Engineer: The target is an aldolase from Rhodospirillales: MTTFDDREKAFEAKYRLDQDMDFKTLMRRDKLVGLWAAELMGLTGDAANAYALTVIEAAIDTPDQDIADKVANDLAARNVAVSAADVRTQAALLLDTARAQLNEELSR

The starting minibinder is: MDEETKYLTKEYFRTINPDPDSSEEAFDLAPDLIKRLMKKIFGDRDIEKEIDEAIEELRKERKQ

Predicted complex (target, then binder):
Amino acid sequence: MTTFDDREKAFEAKYRLDQDMDFKTLMRRDKLVGLWAAELMGLTGDAANAYALTVIEAAIDTPDQDIADKVANDLAARNVAVSAADVRTQAALLLDTARAQLNEELSR
Amino acid sequence: MDEETKYLTKEYFRTINPDPDSSEEAFDLAPDLIKRLMKKIFGDRDIEKEIDEAIEELRKERKQ
């Protein structure tokens, strides 16, 4: 019983780290989606970073909703004709980019 | 546990704000978001001090 507790903690730590990497990849993807959309809306510098954080915030606050709908609505409000389906396509491409960036950062 | 909280706070902060050369104004956009994220993950635990310490450690690192 007591020795099982030590093994369980080690297993949970590894499991959490594995989930942490997947979660970080999704957070980075959402930031990259936000930066991509910010560029289309003509935002730069700190304004682009601020917008990207609103995309991450939406994912955290409403995890059962797809951020693509939010991003498409924001783009439409700025007269940028990009559908939620187009945002999902871009997010899929940016997922690979996010994974590559985080893996590179781990190698440092 | 305190080390885990500080570790995850720093990793998530670096994930959303990876540019160490960003302005202090840009840096300051992330702390409230990270606090909300960590509270969702850890629930009702009293982790605010560890989060604040981790953010201050990151702030010191960027100024070196």
């Amino acid at each position: 019983m007591t020795t099982f507790d030590d093994r369980e903690k080690a297993f949970e730590a590894k499991y959490r780290l594995d989930q942490d990497m997947d979660f970080k990849t999704l957070m980075r993807r959402d930031k990259l989606v936000g930066l991509w959309a910010a560029e289309l809306m003509g935002l730069t510098g700190d304004a682009a970073n601020a917008y990207a954080l609103t995309v991450i915030e939406a994912a955290i606050d409403t995890p059962d909703q797809d951020i693509a709908d939010k991003v498409a609505n924001d783009l439409a409000a700025r007269n940028v004709a990009v559908s939620a389906a187009d945002v999902r396509t871009q997010a899929a491409l940016l997922l690979d980019t996010a994974r590559a960036q985080l893996n590179e950062e781990l190698s440092r | 546990m305190d080390e885990e909280t500080k570790y995850l706070t720093k990793e998530y902060f670096r994930t959303i704000n990876p540019d160490p050369d960003s302005s202090e104004e840009a840096f300051d956009l992330a702390p409230d978001l990270i606090k909300r994220l960590m509270k969702k993950i850890f629930g009702d635990r009293d982790i605010e001090k560890e989060i604040d310490e981790a953010i201050e450690e990151l702030r010191k690192e960027r100024k070196q």

Analyst: All structures and outcomes here are computed predictions, not measurements, and real binding may differ.

Engineer: What happens when the binder takes Tyr7Arg, Arg36Lys and Lys63Asn?

Analyst: That is a predicted gain, and the mutant becomes the working design. On binder helix 2, Lys36 keeps arginine's salt bridges to the target's Glu57 and Asp61 and adds packing against Ile60. Neither Arg7 nor Asn63 holds a steady contact, so lysine is a plausible contributor, though its effect isn't isolated.

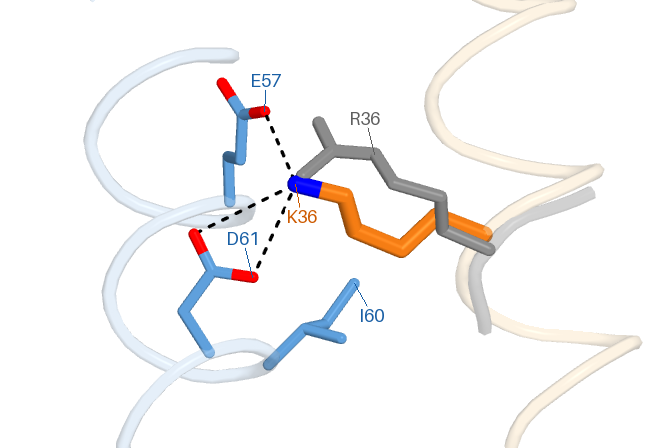
Arg36Lys, with the old side chain gray, the new one orange, and target residues Glu57, Ile60 and Asp61 blue. These views use one predicted model apiece and draw its polar contacts as dashes; a bond that most other predictions lack is treated as absent in the text.

Engineer: How about Ala26Val, Leu29Tyr and Gly43Pro?

Analyst: Predicted binding is far weaker. Leu29, on helix 2, rests against the target's Ala50 and Leu53, but the mutant can't be placed reliably, leaving no new contacts to compare. Proline may strain the binder loop where glycine allows flexibility.

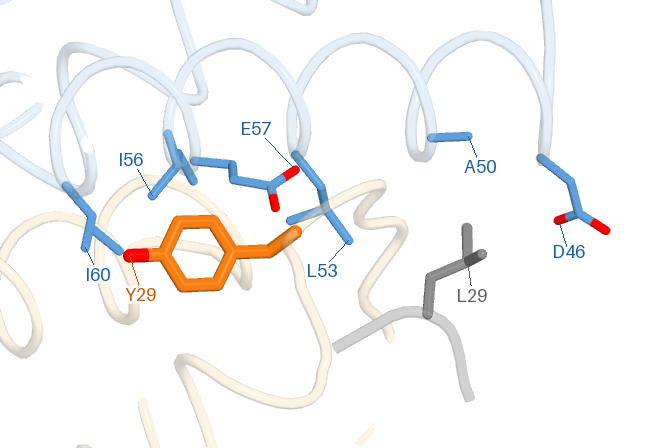
Leu29Tyr laid onto the earlier design's pose, near target residues Ala50, Leu53 and Glu57.

Engineer: And Leu8Tyr, Ile16Val and Ser23Lys?

Analyst: A large predicted loss. Val16, on helix 1, preserves isoleucine's contacts with the target's Lys31, Leu53 and Ile56, while Tyr8 finds no lasting partner. In the following loop, Lys23 gives up serine's hydrogen bond to target Asp46, which may account for part of the drop.

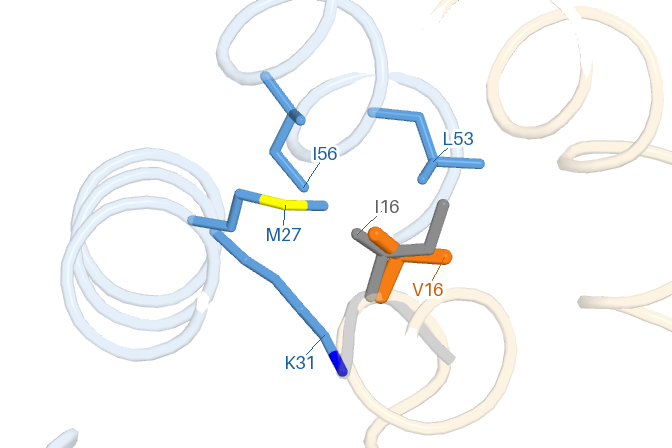
Ile16Val beside target residues Met27, Lys31, Leu53 and Ile56.

Engineer: What do Thr15Val, Leu29Tyr and Ile41Met do?

Analyst: They are predicted to diminish binding. Val15, on helix 1, keeps threonine's contacts with the target's Lys24 and Arg28 and adds Met27, and Met41 reaches target Asp20 and Phe23. However, Tyr29 loses leucine's packing, and binder Leu33 loses target Leu53, suggesting that helix 2 sits less well.

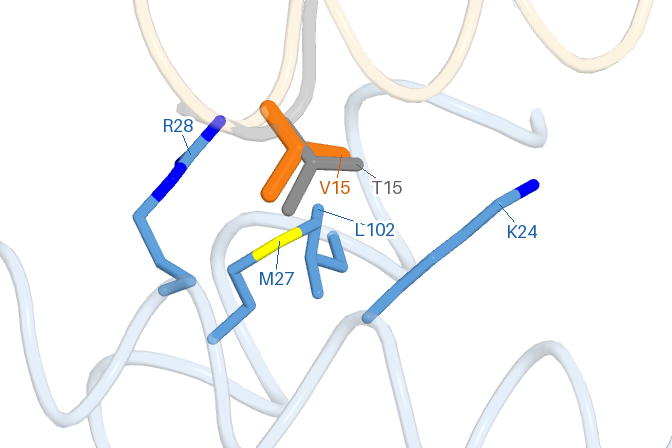
Thr15Val among target residues Lys24, Met27, Arg28 and Leu102.

Engineer: Suppose Thr15Val and Leu29Tyr come with Ala26Val.

Analyst: That mutant underperforms in silico. Val15 again adds target Met27, Val26 leans on target Asp46, and Tyr29 touches target Leu53 and hydrogen-bonds to Glu57. Packing on target Ala50 goes, as does that of binder Glu11 on target Lys24, but the contacts don't clearly explain the result.

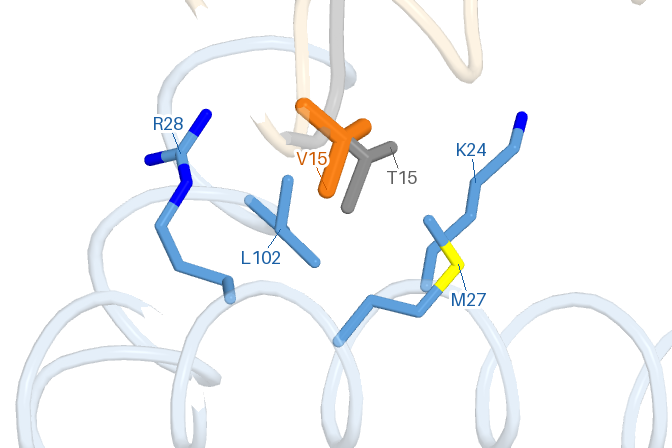
Thr15Val with the target's Lys24, Met27, Arg28 and Leu102.

Engineer: What about just Ala26Val and Leu29Tyr?

Analyst: By the model, it is less likely to bind than the working design. Val26 presses against the target's Asp46 and Asn49, which alanine only grazes. Tyr29 trades target Ala50 for Thr54 and a hydrogen bond to Glu57. Meanwhile binder Leu33 loses target Ile60, so the larger side chains may cost some fit further along the helix.

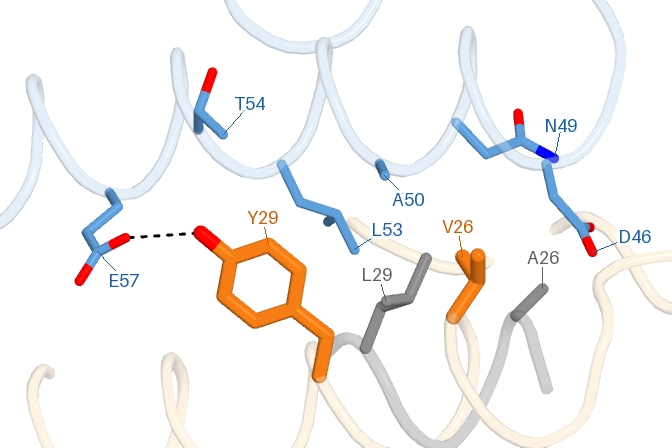
Leu29Tyr and Ala26Val facing target residues Asp46, Asn49, Leu53, Thr54 and Glu57.

Engineer: And Thr15Val with Ser22Thr?

Analyst: Predicted binding is weaker. Val15 picks up target Met27, but binder Glu11 stops packing against target Lys24. Loop position 22 has no stable contact with either side chain. The extra hydrophobic contact seems insufficient here.

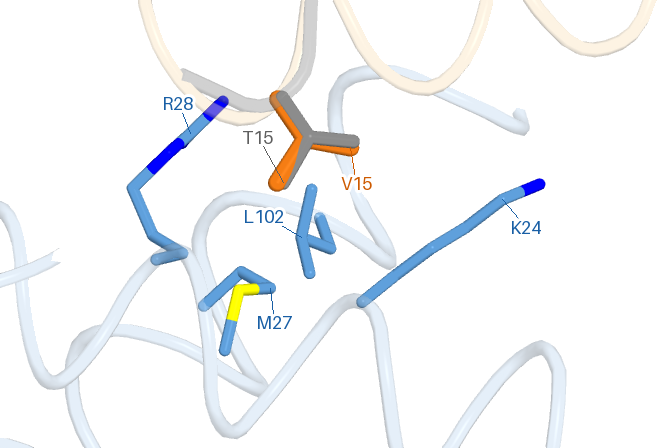
Thr15Val next to target residues Lys24, Met27 and Arg28.

Engineer: How do Thr15Val, Ser22Thr and Leu29Tyr fare together?

Analyst: They give a predicted loss. Val15 and Thr22 behave as before, and Tyr29 touches only target Leu53. The binder's Ile16 and Leu33 both lose that leucine, and its Leu37 loses target Ile60, so thinner hydrophobic packing is a likely cause.

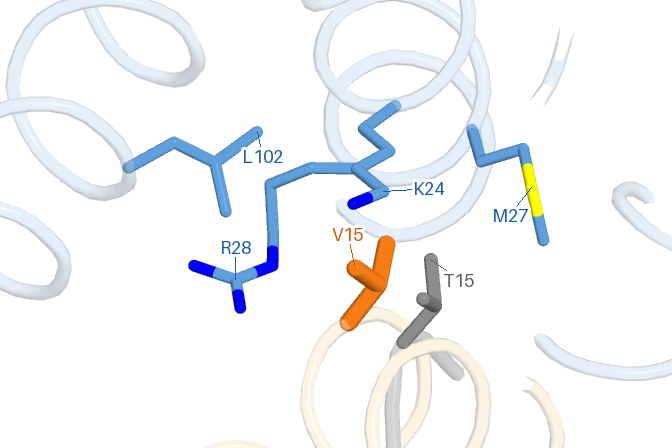
Thr15Val and the target's Lys24, Met27, Arg28 and Leu102.

Engineer: What of Asp2Ala, Thr15Val and Leu29Tyr?

Analyst: This set underperforms in silico, so the first mutant remains the working design. Position 2 stays off the interface, Val15 adds target Met27, and Tyr29 hydrogen-bonds to target Glu57. Losses on helix 1 may outweigh that: Tyr12 leaves target Met27, and Ile16 loses its backbone hydrogen bond to target Lys31.

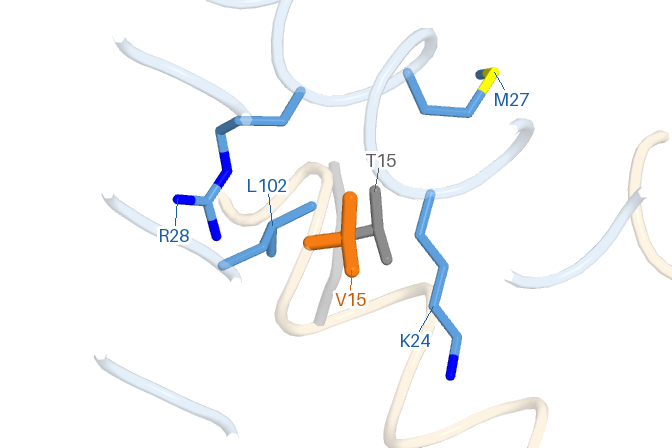
Thr15Val shown with target residues Lys24, Met27 and Arg28.

Engineer: What comes of Thr15Ile and Pro31Ala?

Analyst: The pair is predicted to boost binding, and both are carried forward. Ile15 retains the target's Lys24 and Arg28 and extends to Met27 and Leu102, which suit a larger hydrophobic side chain. Binder Arg7 also gains a salt bridge to target Asp18. Position 31 makes no steady contact, but alanine restores the backbone hydrogen-bond donor that proline lacks and may make helix 2 more regular.

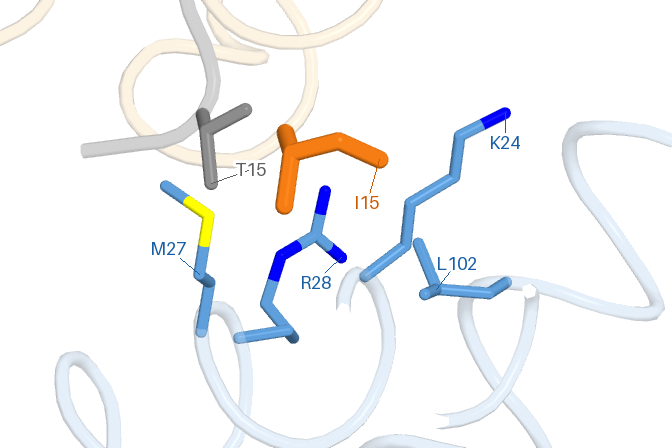
Thr15Ile among target residues Lys24, Met27, Arg28 and Leu102.

Engineer: From there, what about Glu25His and Ile41Met?

Analyst: Predicted binding is essentially unchanged, so neither is kept. On helix 2, His25 still touches target Asp46 without glutamate's like-charge repulsion. Met41 keeps target Leu17 but loses Ala13, and binder Lys40 loses its hold on target Ile60 and Asp61. These effects may cancel.

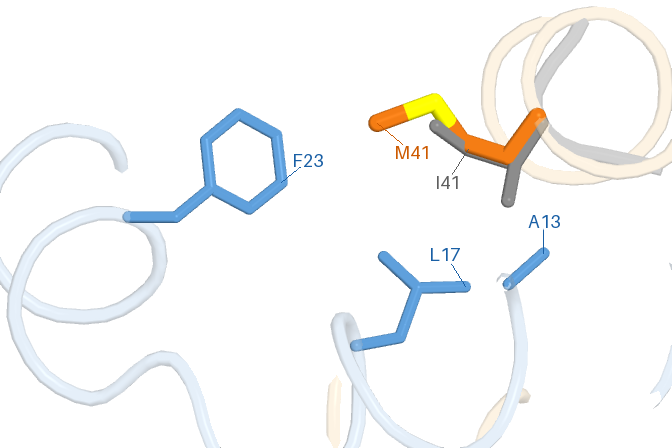
Ile41Met near target residues Ala13, Leu17 and Phe23.

Engineer: And Ile15Val, Ala26Val and Leu29Tyr?

Analyst: This mutant outperforms the working design in silico and replaces it. Val15 gives up target Leu102, but Val26 settles against target Asp46 and Asn49. Where Leu29 touches only target Ala50, Tyr29 spans Leu53, Thr54 and Glu57, with a hydrogen bond to the last. Binder Ala30 also gains target Leu53, and binder Ile16 gains target Met27.

The earlier mutant with Val15, Val26 and Tyr29 is a predicted loss, and it differs from this one only in having Pro31. Alanine there therefore matters to this combination, perhaps by letting helix 2 seat the bulkier side chains.

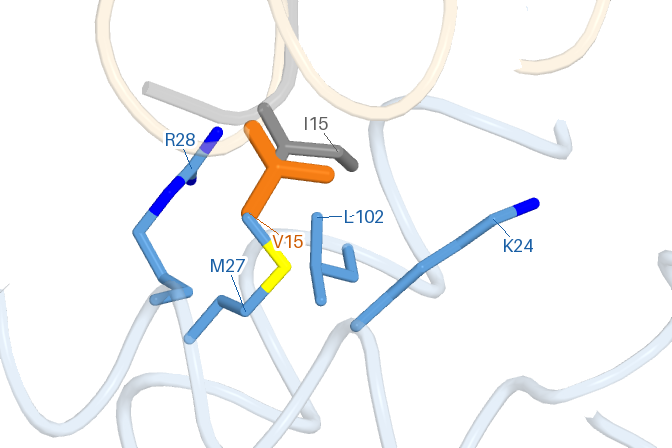
Ile15Val beside target residues Lys24, Met27, Arg28 and Leu102.

Engineer: What do Met1Pro, Ser22Thr and Ile41Met bring?

Analyst: Stronger predicted binding, and all three join the working design. None of the old side chains has a steady contact in this background. Thr22 now brushes target Asn49 and Met41 brushes target Phe23, while Pro1 stays clear and binder Lys40 stops packing against target Ile60. Such light contacts don't explain the gain.

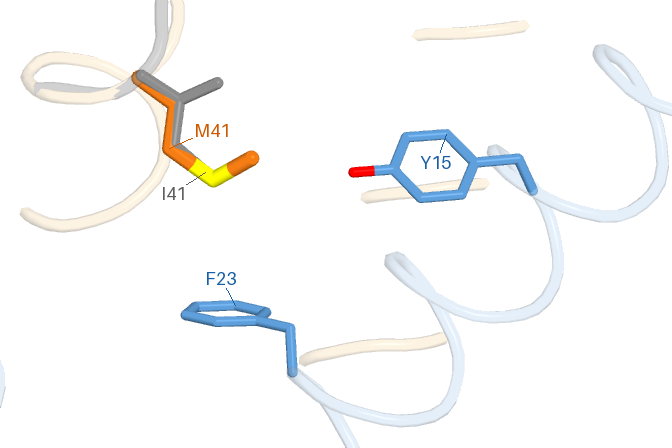
Ile41Met with target residues Tyr15 and Phe23.

Engineer: How about Arg14Pro, Asp28Asn and Arg45Phe?

Analyst: By the model, that mutant is far less likely to bind. Position 14 keeps its backbone hydrogen bond to target Arg28, Asn28 on the binder stays off the interface, and Phe45 only skims target Asp6. Binder Val26 loses target Asn49. These shifts are small for such a drop, which may instead reflect proline distorting helix 1.

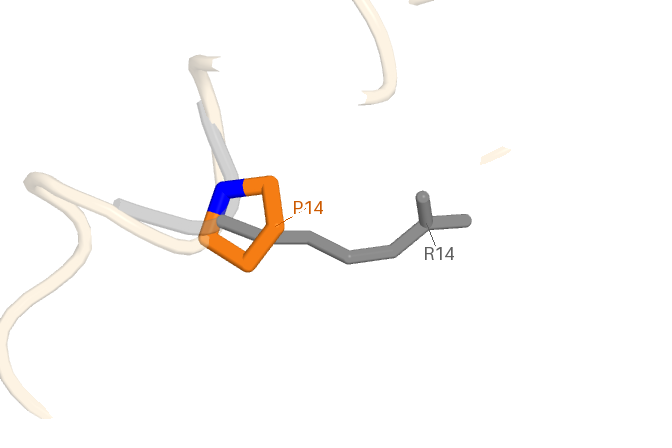
Arg14Pro, with the old binder laid onto the new pose and no target residue close enough to draw.

Engineer: And Arg14Pro with Ala31Gly and Ile51Val?

Analyst: A predicted loss. Position 14 again keeps its backbone bond, Val26 again loses target Asn49, and binder positions 31 and 51 have no steady contacts before or after. All three changes put poorer helix formers into helices, so the cost may lie in the fold. Pro14 is common to both mutants but never appears alone.

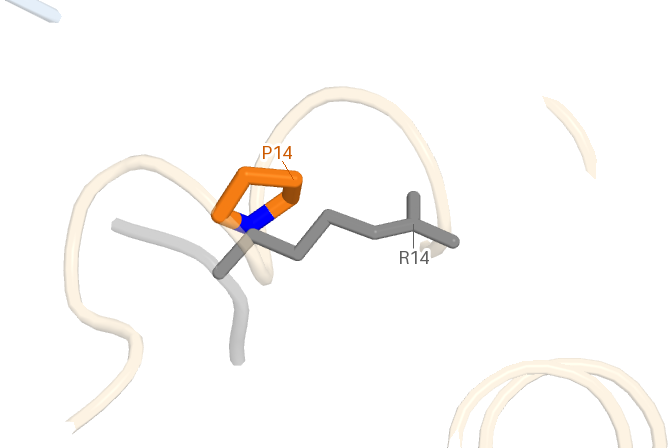
Arg14Pro, with no target residue near enough to show.

Engineer: What happens with Val15Gln, Val26Lys and Ala30Val?

Analyst: They are predicted to diminish binding greatly. Polar Gln15 only grazes the target's Lys24, Met27 and Arg28, where valine packs and makes a backbone hydrogen bond. Lys26 leaves target Asp46 and Asn49, and Val30 loses alanine's contact with target Leu53. Hydrogen bonds from binder Arg14 and Ser23 vanish too. These sites seem to fit the new side chains poorly, though the effects can't be separated.

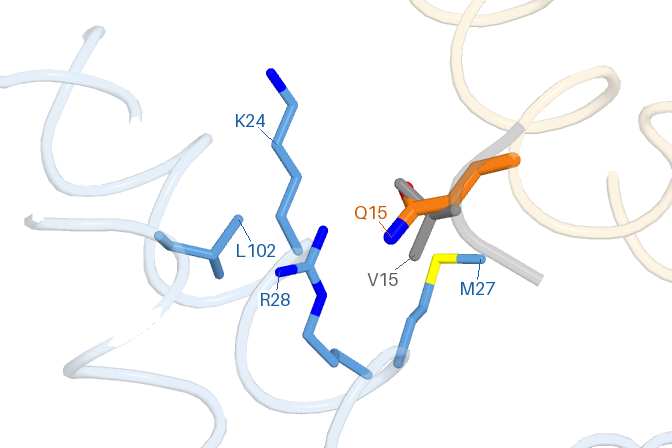
Val15Gln among target residues Lys24, Met27, Arg28 and Leu102.

Engineer: Which design comes out best overall?

Analyst: The working design with Met1Pro, Tyr7Arg, Thr15Val, Ser22Thr, Ala26Val, Leu29Tyr, Pro31Ala, Arg36Lys, Ile41Met and Lys63Asn. It shows a large predicted gain over the start, with a confidently modelled interface. Its sequence is: PDEETKRLTKEYFRVINPDPDTSEEVFDYAADLIKKLMKKMFGDRDIEKEIDEAIEELRKERNQ

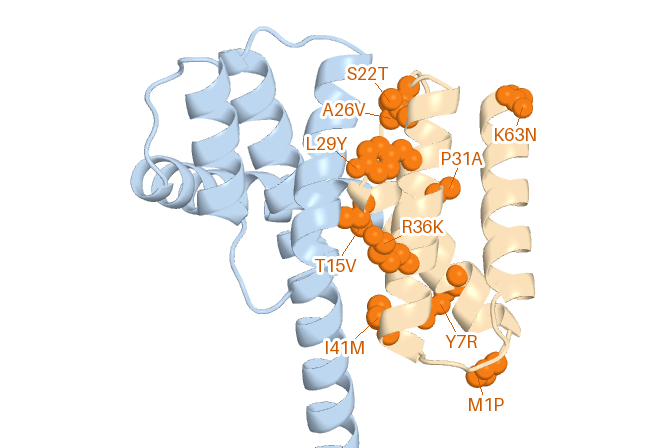
The final complex, with the target pale blue, the binder pale orange, and side chains that differ from the start as orange spheres.

Engineer: So what does this target want from a binder?

Analyst: The predictions favor two helices covering the target's hydrophobic Phe23, Met27, Leu53 and Ile56. Binder helix 1 supplies Tyr12, which also hydrogen-bonds to target Asp20, along with Ile16 and a branched hydrophobic residue at 15. Helix 2 supplies a small Ala30, plus Leu33 and Leu37. Valines at 15 and 26 and tyrosine at 29 are favored together when position 31 is alanine, but not when it is proline.

Around that core, the favored design meets the target's acidic residues with polar partners: Ser23 for Asp46, Tyr29 for Glu57, and the positive Lys36 for Glu57 and Asp61. Binder Glu11 pairs with target Lys24.

The predictions disfavor mutants with proline at 14 or 43, lysine at 23 or 26, glutamine at 15 or valine at 30, although each comes with other changes. Added contacts alone don't ensure a predicted gain, and the helices that carry them appear to matter as well.